Designing a nanobody against a DUF4488 protein

The target is a DUF4488 domain-containing protein from Winogradskyella.

Target sequence: MMKYLFTFFFIPLFLLSSTSQKETFVGKWIGDDQNEIGYLIFDNEGYAAFEINGQVMGGKEFILKGQKGKMTYTVNYNTTPIEIDLKVTKIESGESQSILAIAEFTDKDTMNFNLRFDNVRPTEFDKNSITLKRVK

Starting nanobody, numbered sequentially along the chain: EVQLVESGGGLVQPGRSLTLSCAASGFSISASILGWYRQAPGKQRELVAAIIGIITDYADSVKGRFTISRDNAKNSIYLQMNSLRPEDTALYYCARLFGPSSNGPGVWGQGTQVTVSS

Structure prediction before any mutation:
Amino acid sequence: MMKYLFTFFFIPLFLLSSTSQKETFVGKWIGDDQNEIGYLIFDNEGYAAFEINGQVMGGKEFILKGQKGKMTYTVNYNTTPIEIDLKVTKIESGESQSILAIAEFTDKDTMNFNLRFDNVRPTEFDKNSITLKRVK
Amino acid sequence: EVQLVESGGGLVQPGRSLTLSCAASGFSISASILGWYRQAPGKQRELVAAIIGIITDYADSVKGRFTISRDNAKNSIYLQMNSLRPEDTALYYCARLFGPSSNGPGVWGQGTQVTVSS
Repeated sequence: MMKYLFTFFFIPLFLLSSTSQKETFVGKWIGDDQNEIGYLIFDNEGYAAFEINGQVMGGKEFILKGQKGKMTYTVNYNTTPIEIDLKVTKIESGESQSILAIAEFTDKDTMNFNLRFDNVRPTEFDKNSITLKRVK
Repeated sequence: EVQLVESGGGLVQPGRSLTLSCAASGFSISASILGWYRQAPGKQRELVAAIIGIITDYADSVKGRFTISRDNAKNSIYLQMNSLRPEDTALYYCARLFGPSSNGPGVWGQGTQVTVSS
């Protein structure tokens, strides 16, 4: 009868307590310009959208240049600042383009966010950066 | 310094076309969300068109007639206006959206007048 050897690893409690929780992007985010003219939305299924003047562009399905499109997002928490890729895909052809971004949370409901539309990752926060606050 | 400068307005007859230009300086449009606004006499300022990378959106009143585009190399956005109507008469200006302030000096241009009249 084979029995596997169970080795007790005492993981020091302080190592477990030093593991930080990662802030979630999931939610609806508004710019800190007090105009409320636009929102950035990340859902819990990996879809993202922009909303401007009540018109939602992105998500699981929207009209993109007369065709069905979607916008997905992925996050790399292992970089500083955090890297986010938004991906706009034409559903029928599979053709896609990326919007490359960086983010940094100042608290769980506030982040600095910078993006580019030219296939180049932002490397720093600058005067193009947006301060986003979570809508409750 | 951050600037947006509109051009291309003018007086045109109904049914004709114009192309507006907005040249940006002091920041990169490839890192910005931009839009065209208009304000007619006695009316509130309204968003006409927005561009978010390859995504574009339009006010219902201009869908099918107006087209927003951008040229990263010239750091500029454009508004192609076809089948112009008298109700399109307005001061047109571009703006940076989702900024620290949409009312700052570099967020809005000074505008270009479009007048559609017989």

All structures and binding outcomes described here are computed, not measured.

What happens when Asp57 in the binder's CDR2, which rests against target Gln55 and Met57, becomes Tyr? Predicted binding is much stronger, and this design becomes the incumbent, the one to build on and beat. Tyr57 keeps both neighbors, reaches target Ile52 and Asn53, and hydrogen bonds to the latter. The backbone of binder Tyr58 also bonds to target Gln55. The ring probably covers surface that the short, charged Asp cannot.

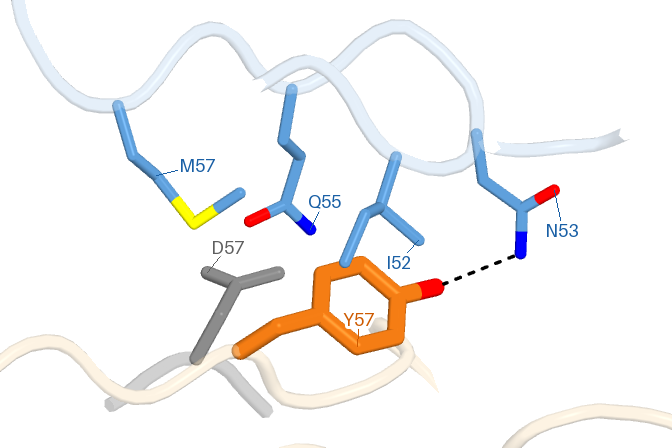
Binder Asp57 to Tyr, with the old side chain gray, the new one orange, and target Ile52, Asn53, Gln55 and Met57 blue. In every panel, a dashed line is a polar contact in that particular model; only those that persist from model to model count as bonds in the text.

How does Ile55 to Gly fare, at a CDR2 position touching target Met57 and Phe62? It ranks lower than the incumbent. Gly only grazes Met57, and binder Ser30 loses its hydrogen bond to target Asp118. Removing the side chain likely leaves a hydrophobic patch uncovered.

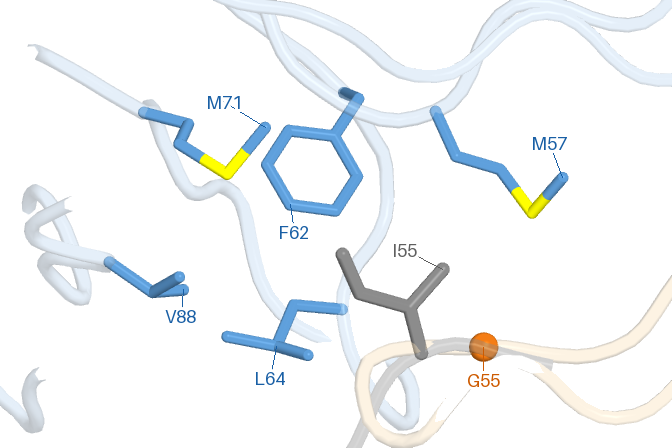
Binder Ile55 to Gly, with target Met57, Phe62, Leu64, Met71 and Val88.

In the binder's CDR3, Arg96 hydrogen bonds to the backbone of target Lys127. What does Arg96 to Gly do? The substitution is expected to hurt. Gly makes no lasting contact with the target, and new contacts elsewhere, including binder Val2 with Lys127, apparently do not compensate. Gly may also loosen the base of the loop.

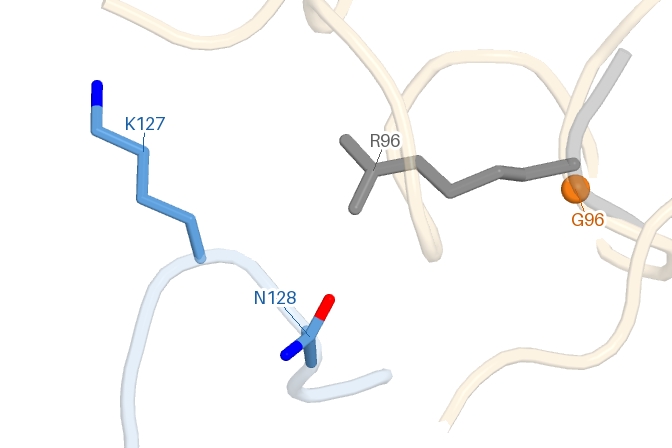
Binder Arg96 to Gly, near target Lys127 and Asn128.

What about Phe98 to Leu, where the binder's ring lies against target Gly38, Tyr39, Phe50 and Ile130? The result is a poorer predicted binder. Leu keeps only Phe50 from that group, though its backbone gains a hydrogen bond to target Asp33. A broad, flat ring seems to fill this site better than a smaller, branched side chain.

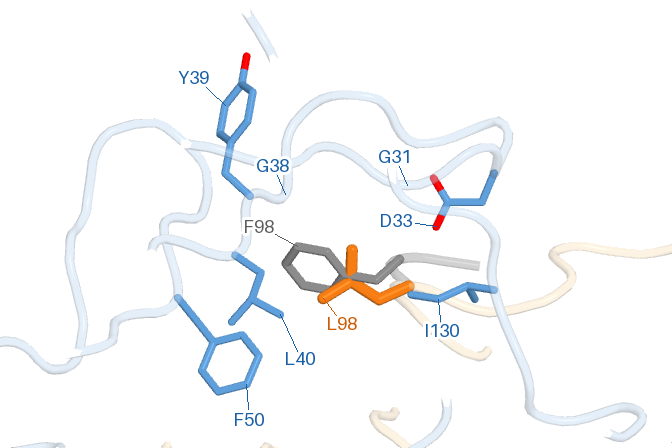
Binder Phe98 to Leu, among target residues including Asp33, Gly38, Tyr39, Phe50 and Ile130.

Back beside target Met57 and Phe62, what comes of changing binder Ile55 to Phe? The ranking is about the same, so Ile stays. Phe additionally reaches target Phe50, Gly58, Met71 and Val88, while binder Ile33 loses touch with Phe50. Together with the Gly round, this suggests that the patch rewards a hydrophobic side chain but that Ile is already large enough.

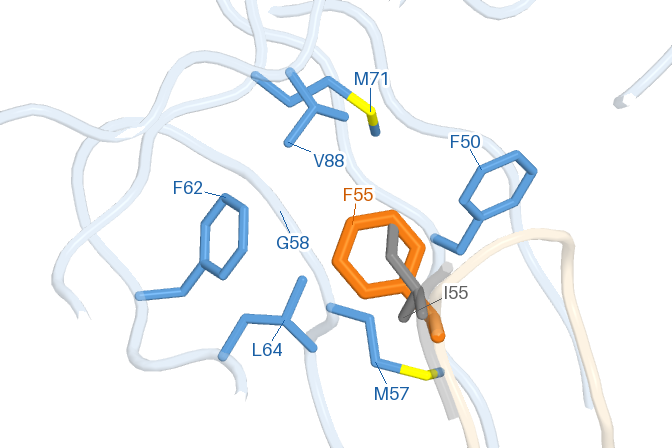
Binder Ile55 to Phe, among target residues including Phe50, Met57, Phe62, Met71 and Val88.

The binder's own Ile52, in CDR2, sits against target Phe50 and Phe117. Does Ile52 to Leu make a difference? Predicted binding is essentially unchanged, and the incumbent stands. Leu touches both rings and adds target Ile52. With the same size and greasy character, it plausibly does the same job.

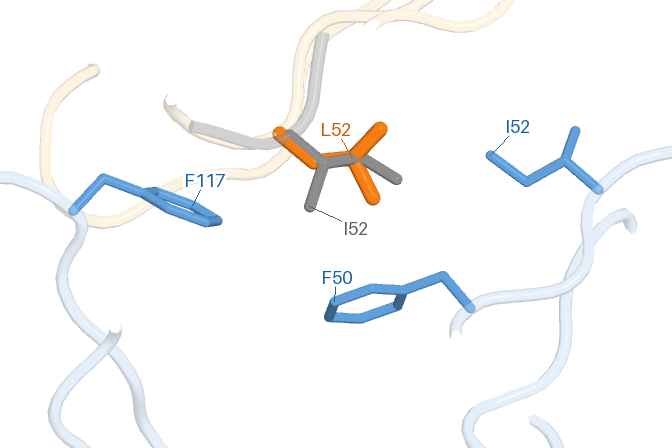
Binder Ile52 to Leu, with target Phe50, Ile52 and Phe117.

What if the binder's link to the backbone of target Lys127 is changed from Arg96 to Tyr? This design ranks lower. Tyr merely brushes target Asn128, and the hydrogen bond is gone. Since both Gly and a large ring fall short, Arg's reach and charged, hydrogen-bonding tip probably matter more than bulk.

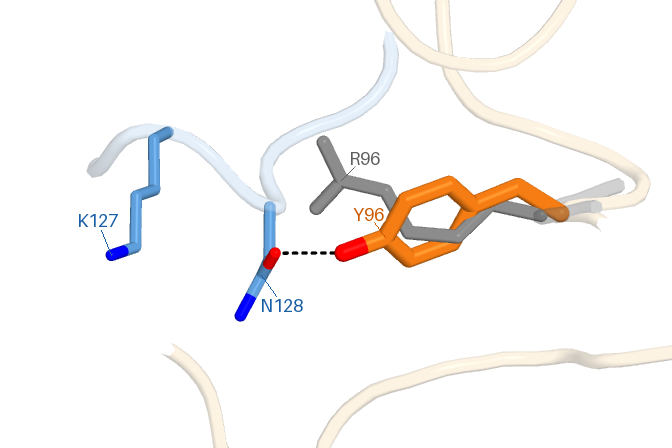
Binder Arg96 to Tyr, near target Lys127 and Asn128.

How does binder Ile52 to His turn out, again next to target Phe50 and Phe117? Predicted binding is much weaker. His still meets both rings, but binder Ser30 loses its backbone hydrogen bond with Phe117 and its close contact with target Asp118, and binder Ile54 parts from target Val88. Given that Leu is tolerated, a polar ring likely suits this oily spot poorly and unsettles its surroundings.

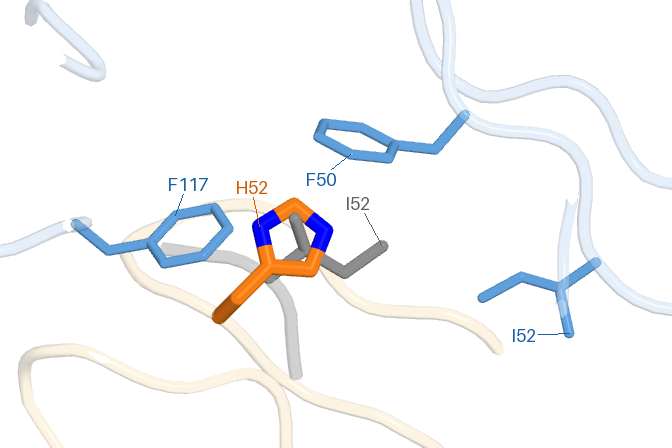
Binder Ile52 to His, with target Phe50, Ile52 and Phe117.

Pro100 in the binder's CDR3 only skims target Asp32, Lys127 and Ser129. What follows from Pro100 to Ser? It ranks about level with the incumbent and is not kept. Ser makes similarly faint contact with target Asp32 and Thr131, so neither small residue seems to contribute much directly.

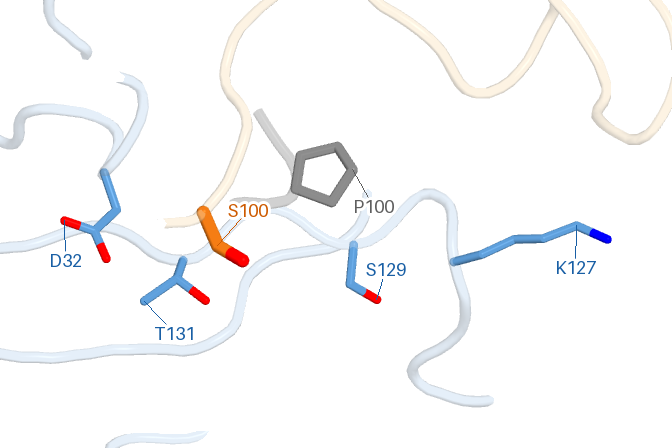
Binder Pro100 to Ser, with target Asp32, Lys127, Ser129 and Thr131.

What is the effect of binder Tyr57 to Gln, replacing the ring that spans target Ile52, Asn53, Gln55 and Met57? It gives a poorer predicted binder, so Tyr remains. Gln hydrogen bonds to Gln55 and the backbone of target Ile52, and still touches Met57. However, the bond to Asn53 disappears, as does the one from binder Tyr58 to Gln55. As with Asp, a smaller polar group seems unable to match the ring's coverage.

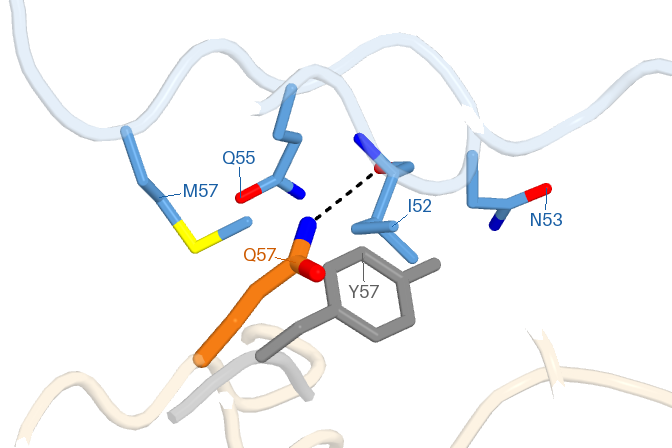
Binder Tyr57 to Gln, with target Ile52, Asn53, Gln55 and Met57.

Binder Ile54, in CDR2, leans on target Leu64, Val88 and Gln97. Where does Ile54 to Pro land? It is neither a better nor a poorer predicted binder, and Ile is retained. Pro keeps Val88 and Gln97 while exchanging Leu64 for target Ile99, possibly an even trade of nonpolar contacts.

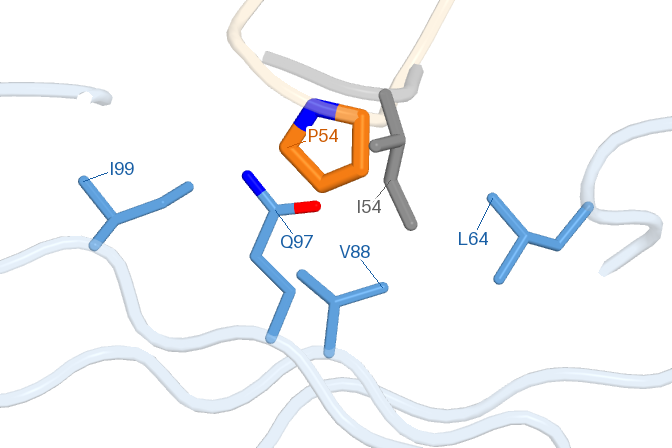
Binder Ile54 to Pro, with target Leu64, Val88, Gln97 and Ile99.

And Gly26 to Asp, at a binder CDR1 position that hardly reaches target Lys127? This round leaves predicted binding about where it was, and Gly stays. Asp26 hydrogen bonds to Lys127 through its backbone. Gly makes such a bond in the starting model too, so the new side chain may add little.

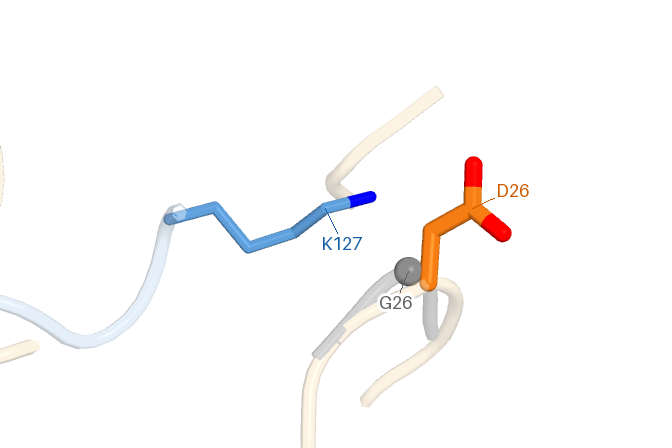
Binder Gly26 to Asp, beside target Lys127.

Leu97 in the binder's CDR3 has only glancing contact with target Ile52. What does Leu97 to Gly bring? Predicted binding is weaker. Gly lightly touches target Ile37, and target Phe50 trades binder Ile33 for binder Ile55. The direct contacts explain little, but Leu may help hold the loop in shape.

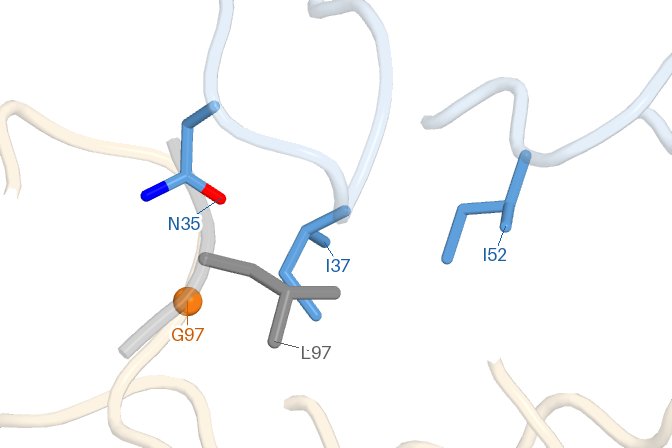
Binder Leu97 to Gly, with target Asn35, Ile37 and Ile52.

Further along CDR3, how does the binder respond to Ser102 to Val, where Ser just brushes target Asp33? The substitution is expected to help, and it joins Tyr57 in a new incumbent. Val itself has no persistent target contact. Elsewhere, the backbones of binder Phe98 and Gly106 gain hydrogen bonds to target Asp32 and Gln34 respectively, and binder Ile55 reaches target Val88. The benefit looks indirect, perhaps because branched Val favors a loop shape that presents the backbone well.

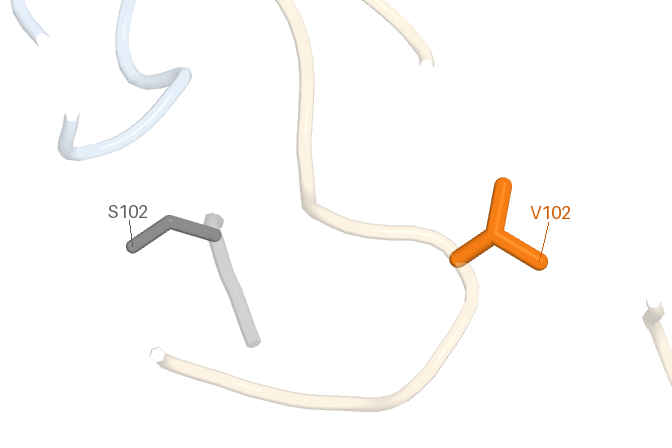
Binder Ser102 to Val, with the old binder laid onto the new pose and no target residue close enough to draw.

With Val102 in place, what does Pro100 to Phe do to a binder position that skirts target Asp32, Lys127 and Ser129? The design ranks lower than the incumbent. The pose shifts, with Phe100 meeting target Phe50 and forming a backbone hydrogen bond with target Ile37. Binder Ile33 loses Phe50, and binder Ser30 loses its bond with target Phe117. Unlike Ser, the large ring appears to win its contacts at the expense of existing ones in CDR1.

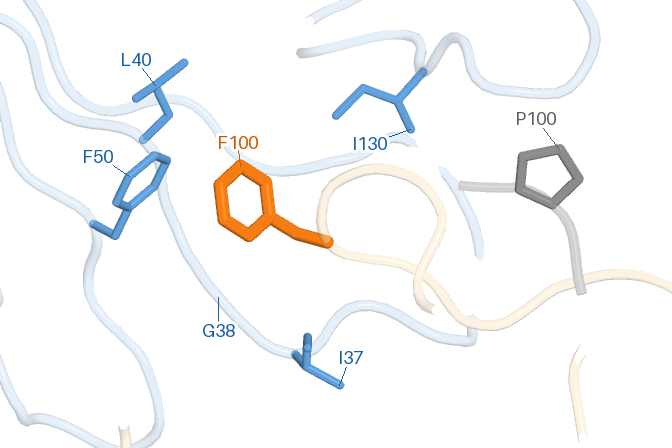
Binder Pro100 to Phe, with the old binder laid onto the new pose, near target Ile37, Gly38, Leu40, Phe50 and Ile130.

The best design overall carries Asp57 to Tyr and Ser102 to Val. It ranks far higher than the starting nanobody, and its interface is predicted with confidence.

Final sequence: EVQLVESGGGLVQPGRSLTLSCAASGFSISASILGWYRQAPGKQRELVAAIIGIITYYADSVKGRFTISRDNAKNSIYLQMNSLRPEDTALYYCARLFGPSVNGPGVWGQGTQVTVSS

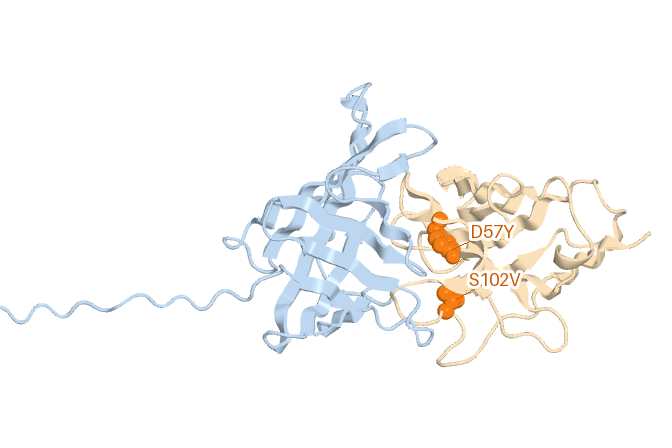
The final complex, with the target pale blue, the binder pale orange, and binder Tyr57 and Val102 as orange spheres.

The predictions favor a binder that covers this target's hydrophobic surface and adds hydrogen bonds around it. Aromatic rings do best at binder position 57, where Tyr spans target Ile52, Asn53, Gln55 and Met57, and at 98, where Phe meets target Tyr39, Phe50 and Ile130. Binder position 52 suits Ile or Leu against target Phe50 and Phe117, while 55 accepts Ile or Phe and 54 accepts Ile or Pro. In CDR3, the models prefer Arg96 for hydrogen bonding to the target's Lys127 and Asn128 loop, along with Leu97 and Val102, possibly for loop shape.

In the binder, they disfavor His at 52 most strongly, and also Gly at 55, 96 or 97, Tyr at 96, Asp or Gln at 57, Leu at 98 and Phe at 100. Added contacts alone do not ensure stronger predicted binding, particularly when they cost existing ones such as the backbone bond between binder Ser30 and target Phe117.